Q: The starting design is a 67-residue minibinder against a solute-binding protein family 3/N-terminal domain-containing protein from Nitratidesulfovibrio. How does it sit on its target?

Starting design: MSKAEKVLDRKIKNAKELADEHLKYFDENDSSDDEYNLFLEFMAEALKMVEEAAKEVKKERKENGLD

Target, possibly one domain of the full protein: MPPVHAEGQSARMLVAVSDEWAPRIMAGPDGAAEGICPMVMRKVAEDLGLDVEFGFMPKARRQMGFRRGEINVVPCASPIWEGVLSDVAVYSEPFMMATEMVLVPAGTKGVFRSPGDFAGWRMGTIGGYVYPDGFDAAFEQGMVRREDAYTVTQNLQKLLAGRIDAMIVDDYEAAYWIHKGGWSEGDFRVAYVFADPAPISVMLHASLREFLPTVNASLARMRSNGTLRALFAEYGPQKLAAHLTR

Predicted complex (target, then binder):
């Protein structure tokens, strides 16, 4: 676990923390971090000559620990979500996007351009989540019926059973849980794509600002040498990707 | 929605999520005064961002001659 650098140098450790967000970042069987973001972050850490430790915490605890500098990396973050940390954070160039979408069974007909096009529908959501792009307003107004579940898999099951009409899910989560559930992406149709995909970056505490150029160079190498493409192909959507901006 | 309205919507969403996540954390844990003070600072910053975004919506509407 010691940093990989010359003996006698002050040790600097990357303390990388997230909540689970499969397949981007997941706790593996031994507690080791798995997924796109840990693989990217390990390569970045190698290029920096630093060790990286991964942890999983509730978002509130992570935000407080990051403010204090106890946590110094969030491997998969977006500046559009983490504004309250902007004065102590620097972000890499984005290396992937997170796109929310409305998923329906493959045989569903119609064209859907706004939340109003789902009026009267039972929309599968996750309890506690806030949905932009006009959907939360549609839920508050009673225009679209919000049907909370605990997991993406529960919503996928309900959708195919006809117990909900549609569900909101992010592109990588959809692909992951469809395959884990033994379904095909072809069993589903992307009915609507949220307008503003979130750019996903490595979020560094400002105390690590001097490393940002090396982080960006590492990400650029992974893009140019096919490493990122291979990770996206391994973990990401295939048929569903035809509806997504890359 | 206009571009400025989409930004406002995101800031409101962020403020709601911040409040929900931190209040849940405090309900489930014995929080310290320092943790609560950090939460107050986070909420103040989040609400400032909402206010700034709202001002941009008003400015955009006036400049675009929507009247």
């Amino acid at each position: 676990m010691p940093p990989v650098h010359a003996e006698g140098q002050s040790a600097r450790m990357l303390v990388a923390v997230s909540d689970e967000w499969a397949p981007r970042i997941m706790a593996g069987p031994d507690g080791a971090a798995e997924g796109i973001c840990p693989m990217v972050m390990r390569k970045v850490a190698e290029d920096l000559g630093l060790d990286v430790e991964f942890g999983f915490m509730p978002k509130a605890r992570r935000q407080m620990g990051f403010r204090r500098g106890e946590i110094n990396v969030v491997p998969c973050a977006s500046p559009i979500w983490e504004g309250v940390l902007s004065d102590v954070a620097v972000y890499s160039e984005p290396f992937m996007m997170a796109t929310e979408m409305v998923l329906v069974p493959a045989g569903t007909k119609g064209v859907f351009r706004s939340p109003g096009d789902f009026a009267g529908w039972r929309m599968g959501t996750i309890g506690g989540y806030v949905y932009p792009d006009g959907f939360d307003a549609a839920f508050e107004q009673g225009m679209v019926r919000r049907e909370d579940a605990y997991t993406v898999t529960q919503n996928l099951q309900k959708l195919l059973a006809g117990r909900i009409d549609a569900m909101i899910v992010d592109d990588y989560e959809a692909a992951y849980w469809i395959h884990k559930g033994g379904w095909s992406e072809g069993d589903f149709r992307v009915a609507y794509v949220f307008a503003d995909p979130a750019p996903i970056s490595v979020m560094l505490h400002a105390s690590l600002r001097e490393f940002l150029p090396t982080v960006n160079a590492s990400l650029a190498r992974m893009r140019s040498n096919g490493t990122l493409r291979a990770l996206f192909a391994e973990y990401g959507p295939q048929k569903l990707a035809a509806h997504l901006t890359r | 929605m206009s571009k400025a309205e989409k930004v406002l919507d995101r800031k409101i969403k962020n403020a709601k999520e911040l409040a929900d996540e931190h209040l849940k954390y405090f309900d489930e844990n014995d929080s310290s005064d320092d943790e609560y003070n950090l939460f107050l600072e986070f909420m103040a910053e989040a609400l400032k961002m909402v206010e700034e975004a709202a001002k941009e919506v008003k400015k955009e509407r006036k400049e675009n001659g929507l009247d």

A: Every structure and every effect on binding described here comes from computation, not measurement. The binder lays two helices against the target. On helix 1, Lys13 and Glu17 lie against target Val130, Asn14 hydrogen-bonds to the backbone of target Ile80, and Lys16 forms a salt bridge with target Glu140. Farther along, binder His22 and Tyr25 join Glu35, Leu38 and Phe42 of helix 2 around target Met64. Each mutant is compared with the parent sequence, meaning the best design so far.

Q: Take the Phe42Leu mutant: does predicted binding drop?

A: Yes, it drops. Binder Phe42 spans target Gln63, Met64 and Arg67 on a helix and Val84 and Leu85 on a loop. With leucine, the binder has no reliable pose. Leucine is still hydrophobic, but it is probably too small to bridge both surfaces as the ring does.

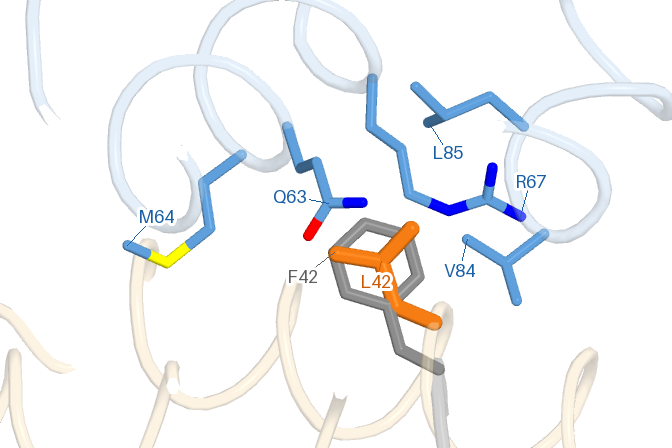
Phe42Leu, with the old side chain in gray, the new one in orange, and target Gln63, Met64, Arg67, Val84 and Leu85 in blue. The close-ups each come from a single predicted structure, whose polar contacts are dashed; the description keeps to bonds found in a majority of the models.

Q: Is Glu35Lys likely to strengthen binding?

A: No, it is predicted to weaken it greatly. Binder Glu35 rests against target Met64, and the mutant cannot be placed with confidence. The change reverses a charge near target Arg68, so repulsion may add to the cost of losing the acid.

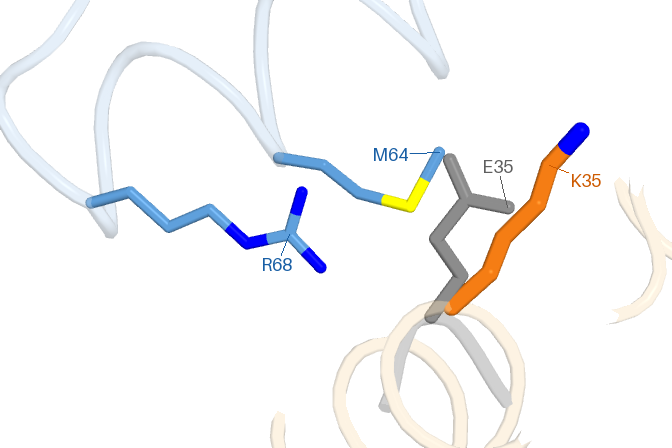
Glu35Lys overlaid on the parent's pose, with target Met64 and Arg68.

Q: Up, down, or flat: predicted binding after Glu35Arg?

A: Far down. No dependable contact replaces the one between glutamate and target Met64. Arginine offers more hydrogen-bond donors than lysine, but it too is long and positive, presumably a poor match for a target helix bearing Arg61 and Arg68.

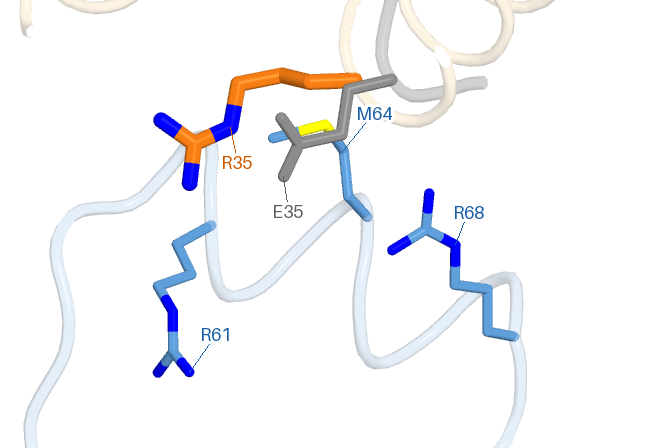
Glu35Arg overlaid on the parent's pose, with target Arg61, Met64 and Arg68.

Q: In which direction does Leu18Pro push modelled binding?

A: Steeply downward. Binder Leu18 makes a hydrophobic contact with target Val84, and with proline the pose becomes uncertain. Proline lacks the backbone amide hydrogen that a helix relies on, so it may distort helix 1 as well as give up that contact.

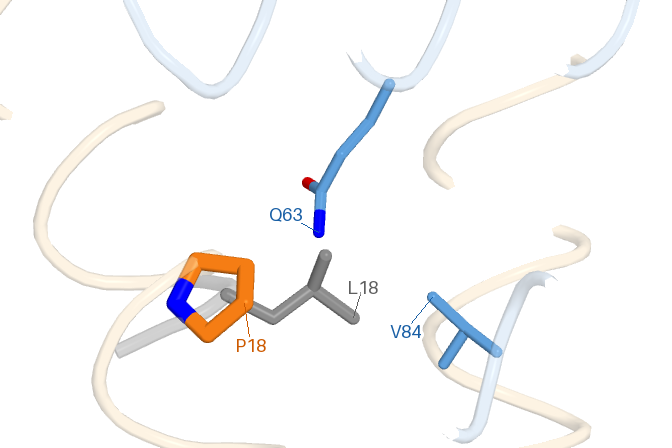
Leu18Pro overlaid on the parent's pose, with target Gln63 and Val84.

Q: Consider Glu35Met: does predicted binding drop?

A: Yes, sharply. Methionine could in principle lie against target Met64 as glutamate does, yet no convincing arrangement emerges. Since a neutral side chain also fares badly, losing the negative charge seems to matter in itself.

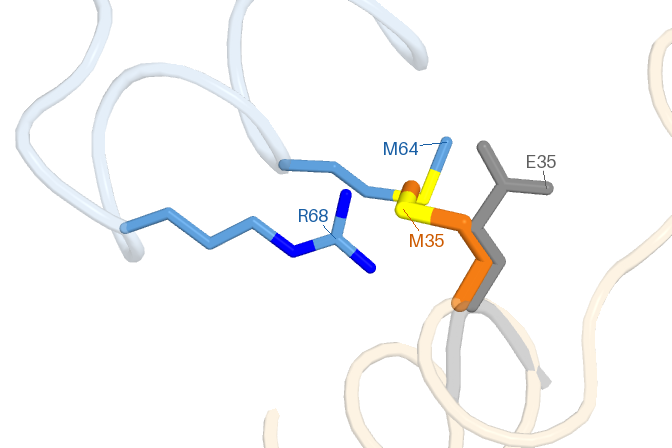
Glu35Met overlaid on the parent's pose, with target Met64 and Arg68.

Q: Is His22Tyr likely to strengthen binding?

A: No, binding is expected to be much weaker. Binder His22 nestles against target Ala60 and Met64 and hydrogen-bonds to Gln63. The mutant's placement is unresolved. The larger ring may be hard to accommodate in this particular parent sequence, though no contacts confirm that.

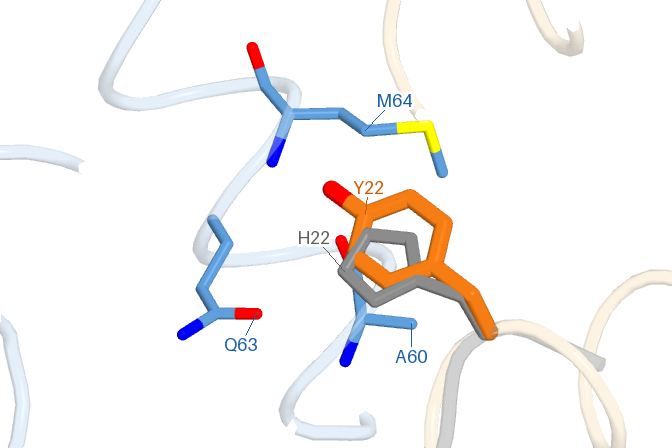
His22Tyr overlaid on the parent's pose, with target Ala60, Gln63 and Met64.

Q: Is computed binding up, down, or flat after Tyr25Trp?

A: Down, by a lot. Binder Tyr25 covers target Ala60, Arg61 and Met64, while tryptophan yields no trustworthy pose. Both are aromatic, which suggests that the size and shape of the ring matter on this face of the target helix.

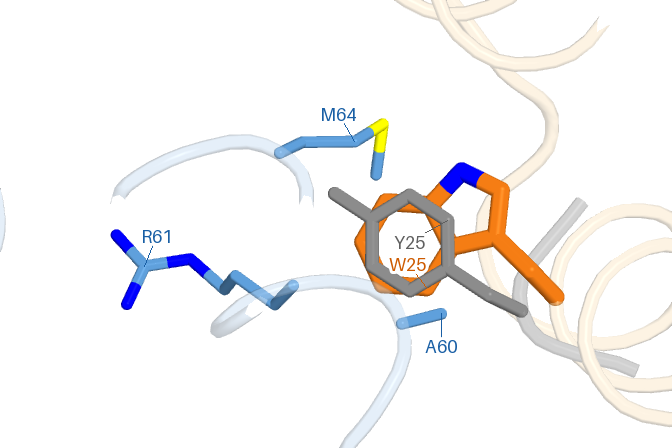
Tyr25Trp overlaid on the parent's pose, with target Ala60, Arg61 and Met64.

Q: Which way does Asp34Trp push binding?

A: Strongly downward in the prediction. Asp34, on binder helix 2, only grazes target Arg68, yet replacing it leaves the whole pose in doubt. So slight a contact does not explain the loss, although attraction between opposite charges can act without close packing.

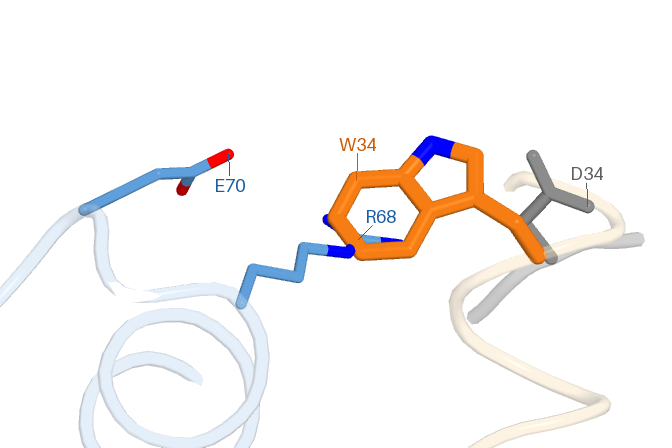
Asp34Trp overlaid on the parent's pose, with target Arg68 and Glu70.

Q: Judge the Glu35Trp mutant: does modelled binding drop?

A: Yes, it drops a long way. Tryptophan offers target Met64 far more hydrophobic surface than glutamate, but the binder finds no clear position. Extra bulk apparently cannot stand in for the acid.

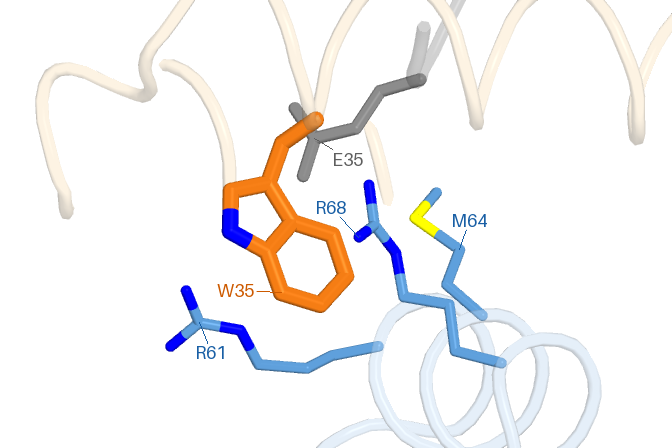
Glu35Trp, with target Arg61, Met64 and Arg68.

Q: Is Asp34Asn likely to strengthen binding?

A: No, the prediction is a large loss. Asparagine keeps roughly the shape of the aspartate that brushes target Arg68, but it is neutral, and the pose is again unreliable. Both replacements here remove a negative charge, making that a likelier cause than size.

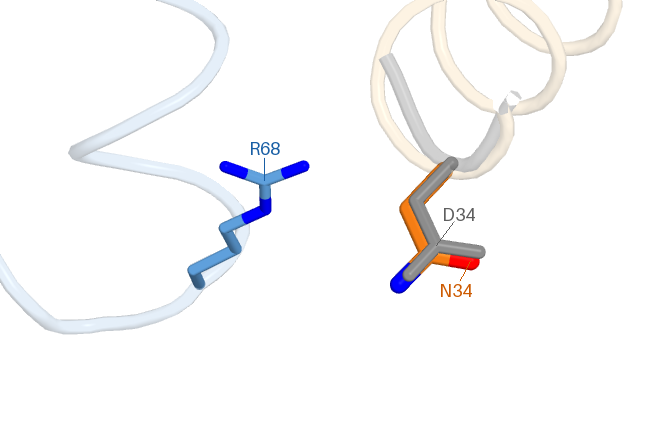
Asp34Asn overlaid on the parent's pose, with target Arg68.

Q: Up, down, or flat: predicted binding after Lys13Leu + Glu17Gln + Phe42Tyr + Glu52Lys?

A: Far down, so the starting design remains the parent sequence. There, binder Lys13 touches target Val130 and Pro132, Glu17 touches Val130, Phe42 bridges the target's Met64 and Val84 patches, and Glu52 has no lasting partner. The mutant's contacts cannot be read reliably. Burying a tyrosine hydroxyl could be costly, but the blame cannot be assigned to any one change.

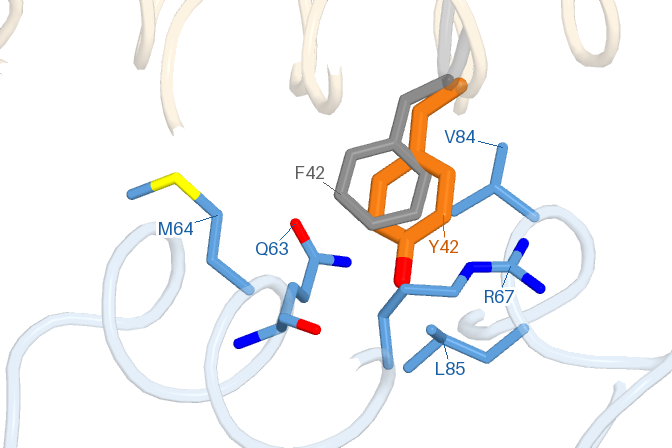
Phe42Tyr overlaid on the parent's pose, with target Gln63, Met64, Arg67, Val84 and Leu85.

Q: In which direction does Glu35Asp push predicted binding?

A: Upward, and this mutant becomes the parent sequence. Binder Asp35 keeps the contact with target Met64 and adds a salt bridge to Arg68. Being one methylene shorter seems to place the carboxylate better, and a need for that group would also account for the losses with lysine, arginine, methionine and tryptophan. Elsewhere, binder Arg10 now meets target Ile80, and binder Tyr25 reaches target Pro58.

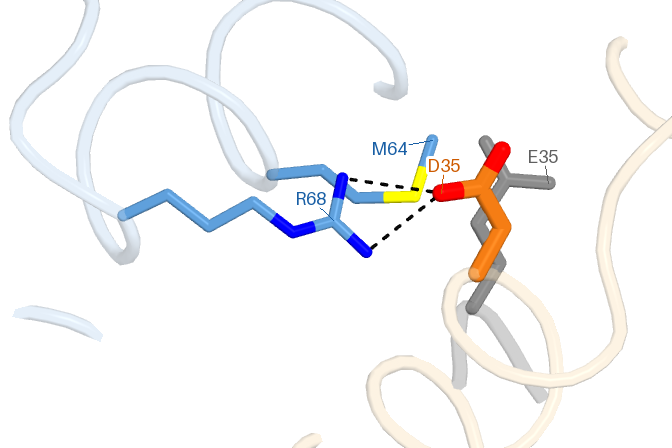
Glu35Asp, with target Met64 and Arg68.

Q: Now Lys13Leu: does computed binding drop?

A: No, it climbs, and Leu13 is carried forward. In the parent sequence, binder Lys13 leans on target Val130 and hydrogen-bonds to its backbone. Leucine gives up that bond but fits against target Val130, Pro132 and Asp136. The valine and proline form a nonpolar patch that probably suits a branched hydrocarbon better than a flexible, charged chain.

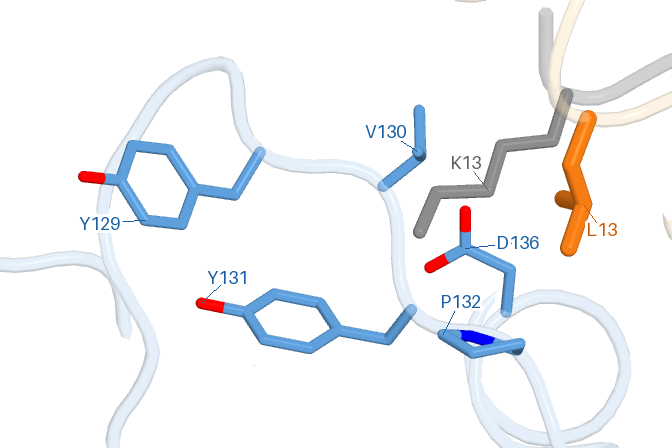
Lys13Leu, with target Tyr129, Val130, Tyr131, Pro132 and Asp136.

Q: Is Lys6Arg likely to strengthen binding?

A: Yes, a gain is predicted, and Arg6 joins the parent sequence. Lys6, early in binder helix 1, already forms a salt bridge with target Asp196. Arginine keeps the bridge and also rests against that residue, plausibly because its flat guanidinium group offers more surface. Binder Met1 also picks up a contact with target Asp133.

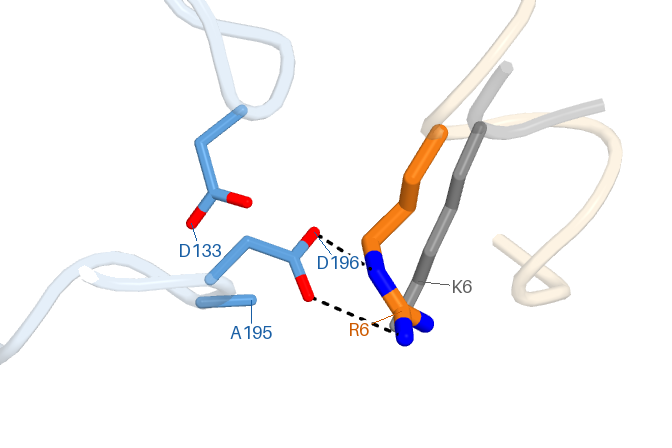
Lys6Arg, with target Asp133, Ala195 and Asp196.

Q: Up, down, or flat: modelled binding after Asp35Trp?

A: Down heavily, so Asp35 stays. The aspartate touches target Met64 and pairs with Arg68, whereas tryptophan cannot form a salt bridge and leaves the binder without a credible pose. The gains on helix 1 do not appear to make this acid dispensable.

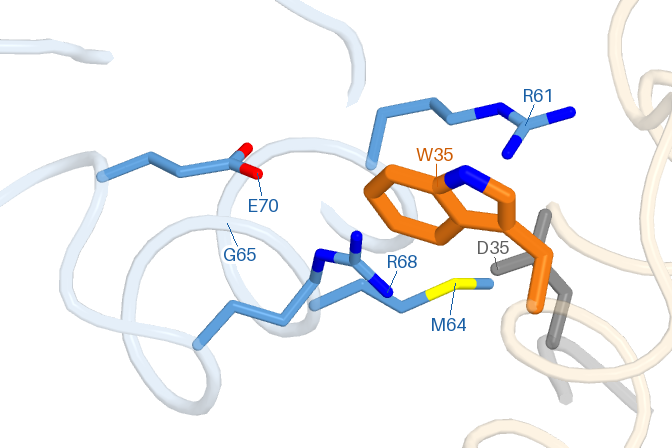
Asp35Trp, with target Arg61, Met64, Gly65, Arg68 and Glu70.

Q: Which way does Glu21Asp push predicted binding?

A: Nowhere much; it stays about level, and the parent sequence is kept. Glu21, on binder helix 1, lies against target Lys59, while the shorter aspartate only skims Lys59 and Ala60. Keeping a negative charge near the lysine may be enough, or this contact may simply contribute little.

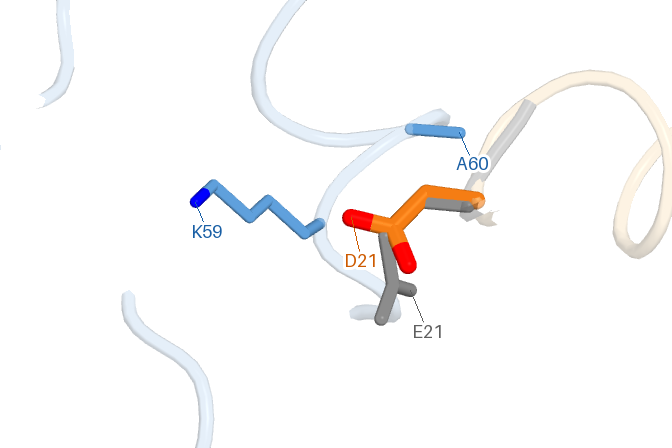
Glu21Asp, with target Lys59 and Ala60.

Q: Judge Val7Arg + Glu17Gln + His22Tyr + Met49Gln: does predicted binding drop?

A: No, it holds roughly steady, and the parent sequence is unchanged. Binder position 7 has no stable target contact with either side chain, and Gln17 touches target Val130 as glutamate does. Binder Tyr22 keeps histidine's contact with target Ala60 and hydrogen bond to Gln63, adding a bond to the Ala60 backbone and contact with Met64. On binder helix 2, Met49 lies against target Gly83 and Val84; glutamine lets go of Val84 but hydrogen-bonds to the Gly83 backbone.

Elsewhere, binder Asp34 gains a salt bridge with target Arg68, which binder Leu38 now touches too, while binder Leu18 and Tyr25 lose target Val84 and Pro58, respectively. These gains and losses may cancel. Tyr22 is tolerated here despite its cost in the starting design, so its effect seems to depend on the surrounding sequence.

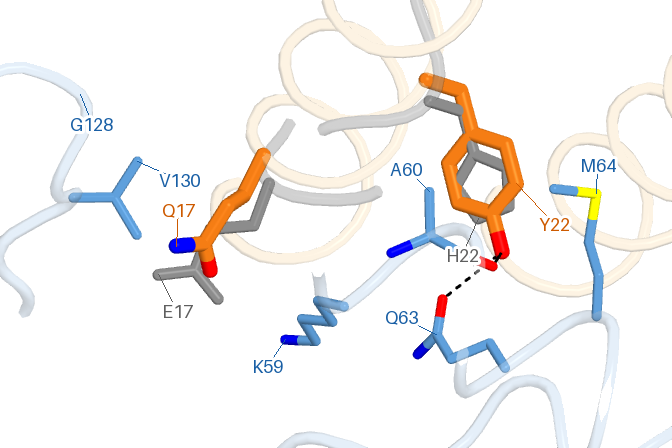
His22Tyr + Glu17Gln, with target Lys59, Ala60, Gln63, Met64, Gly128 and Val130.

Q: Is Leu13Ile + Glu17Gln + Glu21Asp + Met49Gln likely to strengthen binding?

A: Yes, predicted binding improves, and all four changes are kept. Binder Leu13 touches target Val130 and Pro132 in this parent sequence, and isoleucine reaches Tyr131 and Asp136 as well. Binder Gln17 stays against target Val130 and adds hydrogen bonds to the backbones of Gly128 and Val130; unlike a carboxylate, its amide can donate as well as accept them. Binder Asp21 retains the contact with target Lys59, and Gln49 again trades target Val84 for a bond to the Gly83 backbone.

Binder Met1 loses target Asp133, and Arg6 loses its close packing with target Asp196 but keeps the salt bridge. A better fit to the target's loops may explain the gain, but the credit belongs to the set.

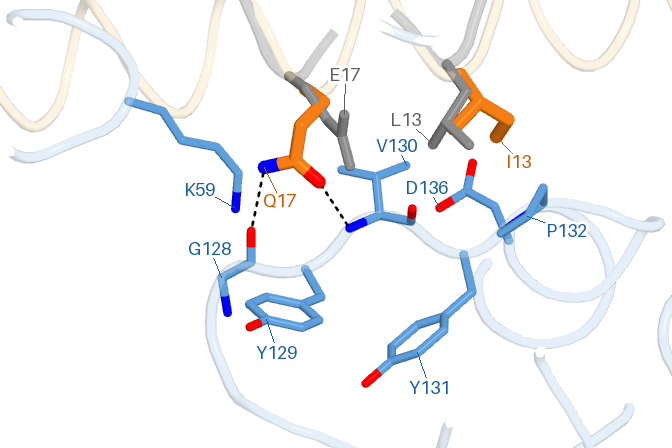
Leu13Ile + Glu17Gln, with target Lys59, Gly128, Tyr129, Val130, Tyr131, Pro132 and Asp136.

Q: Which design ranks best overall?

A: That last mutant, which is predicted to bind far better than the starting design and has a confidently modelled interface. Relative to the start, it carries Lys6Arg + Lys13Ile + Glu17Gln + Glu21Asp + Glu35Asp + Met49Gln.

Its sequence: MSKAERVLDRKIINAKQLADDHLKYFDENDSSDDDYNLFLEFMAEALKQVEEAAKEVKKERKENGLD

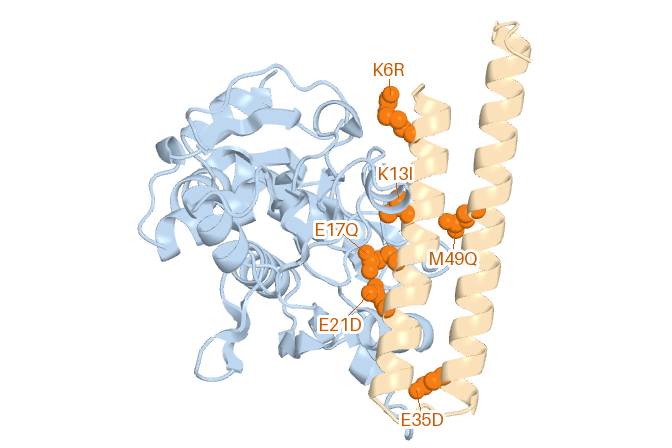
The whole final complex, with the target in pale blue, the binder in pale orange and the side chains that differ from the start as orange spheres.

Q: What does this target want from a binder?

A: The predictions favor rings around target Met64, supplied by binder His22, Tyr25 and Phe42, with Leu18 against target Val84. They favor acids near target Arg68, especially aspartate at binder position 35, and apparently at 34 too. Position 13 does best with a branched hydrophobic side chain against target Val130 and Pro132, and position 6 with arginine facing target Asp196. Glutamines at 17 and 49 can bond to the target's loop backbones, though they are supported only in combination, and either acid serves at 21.

The predictions argue against positive or hydrophobic side chains at binder position 35, removing the charge at 34, proline at 18, tryptophan at 25 and leucine at 42. Tyrosine at 22 is a risk that depends on the rest of the design.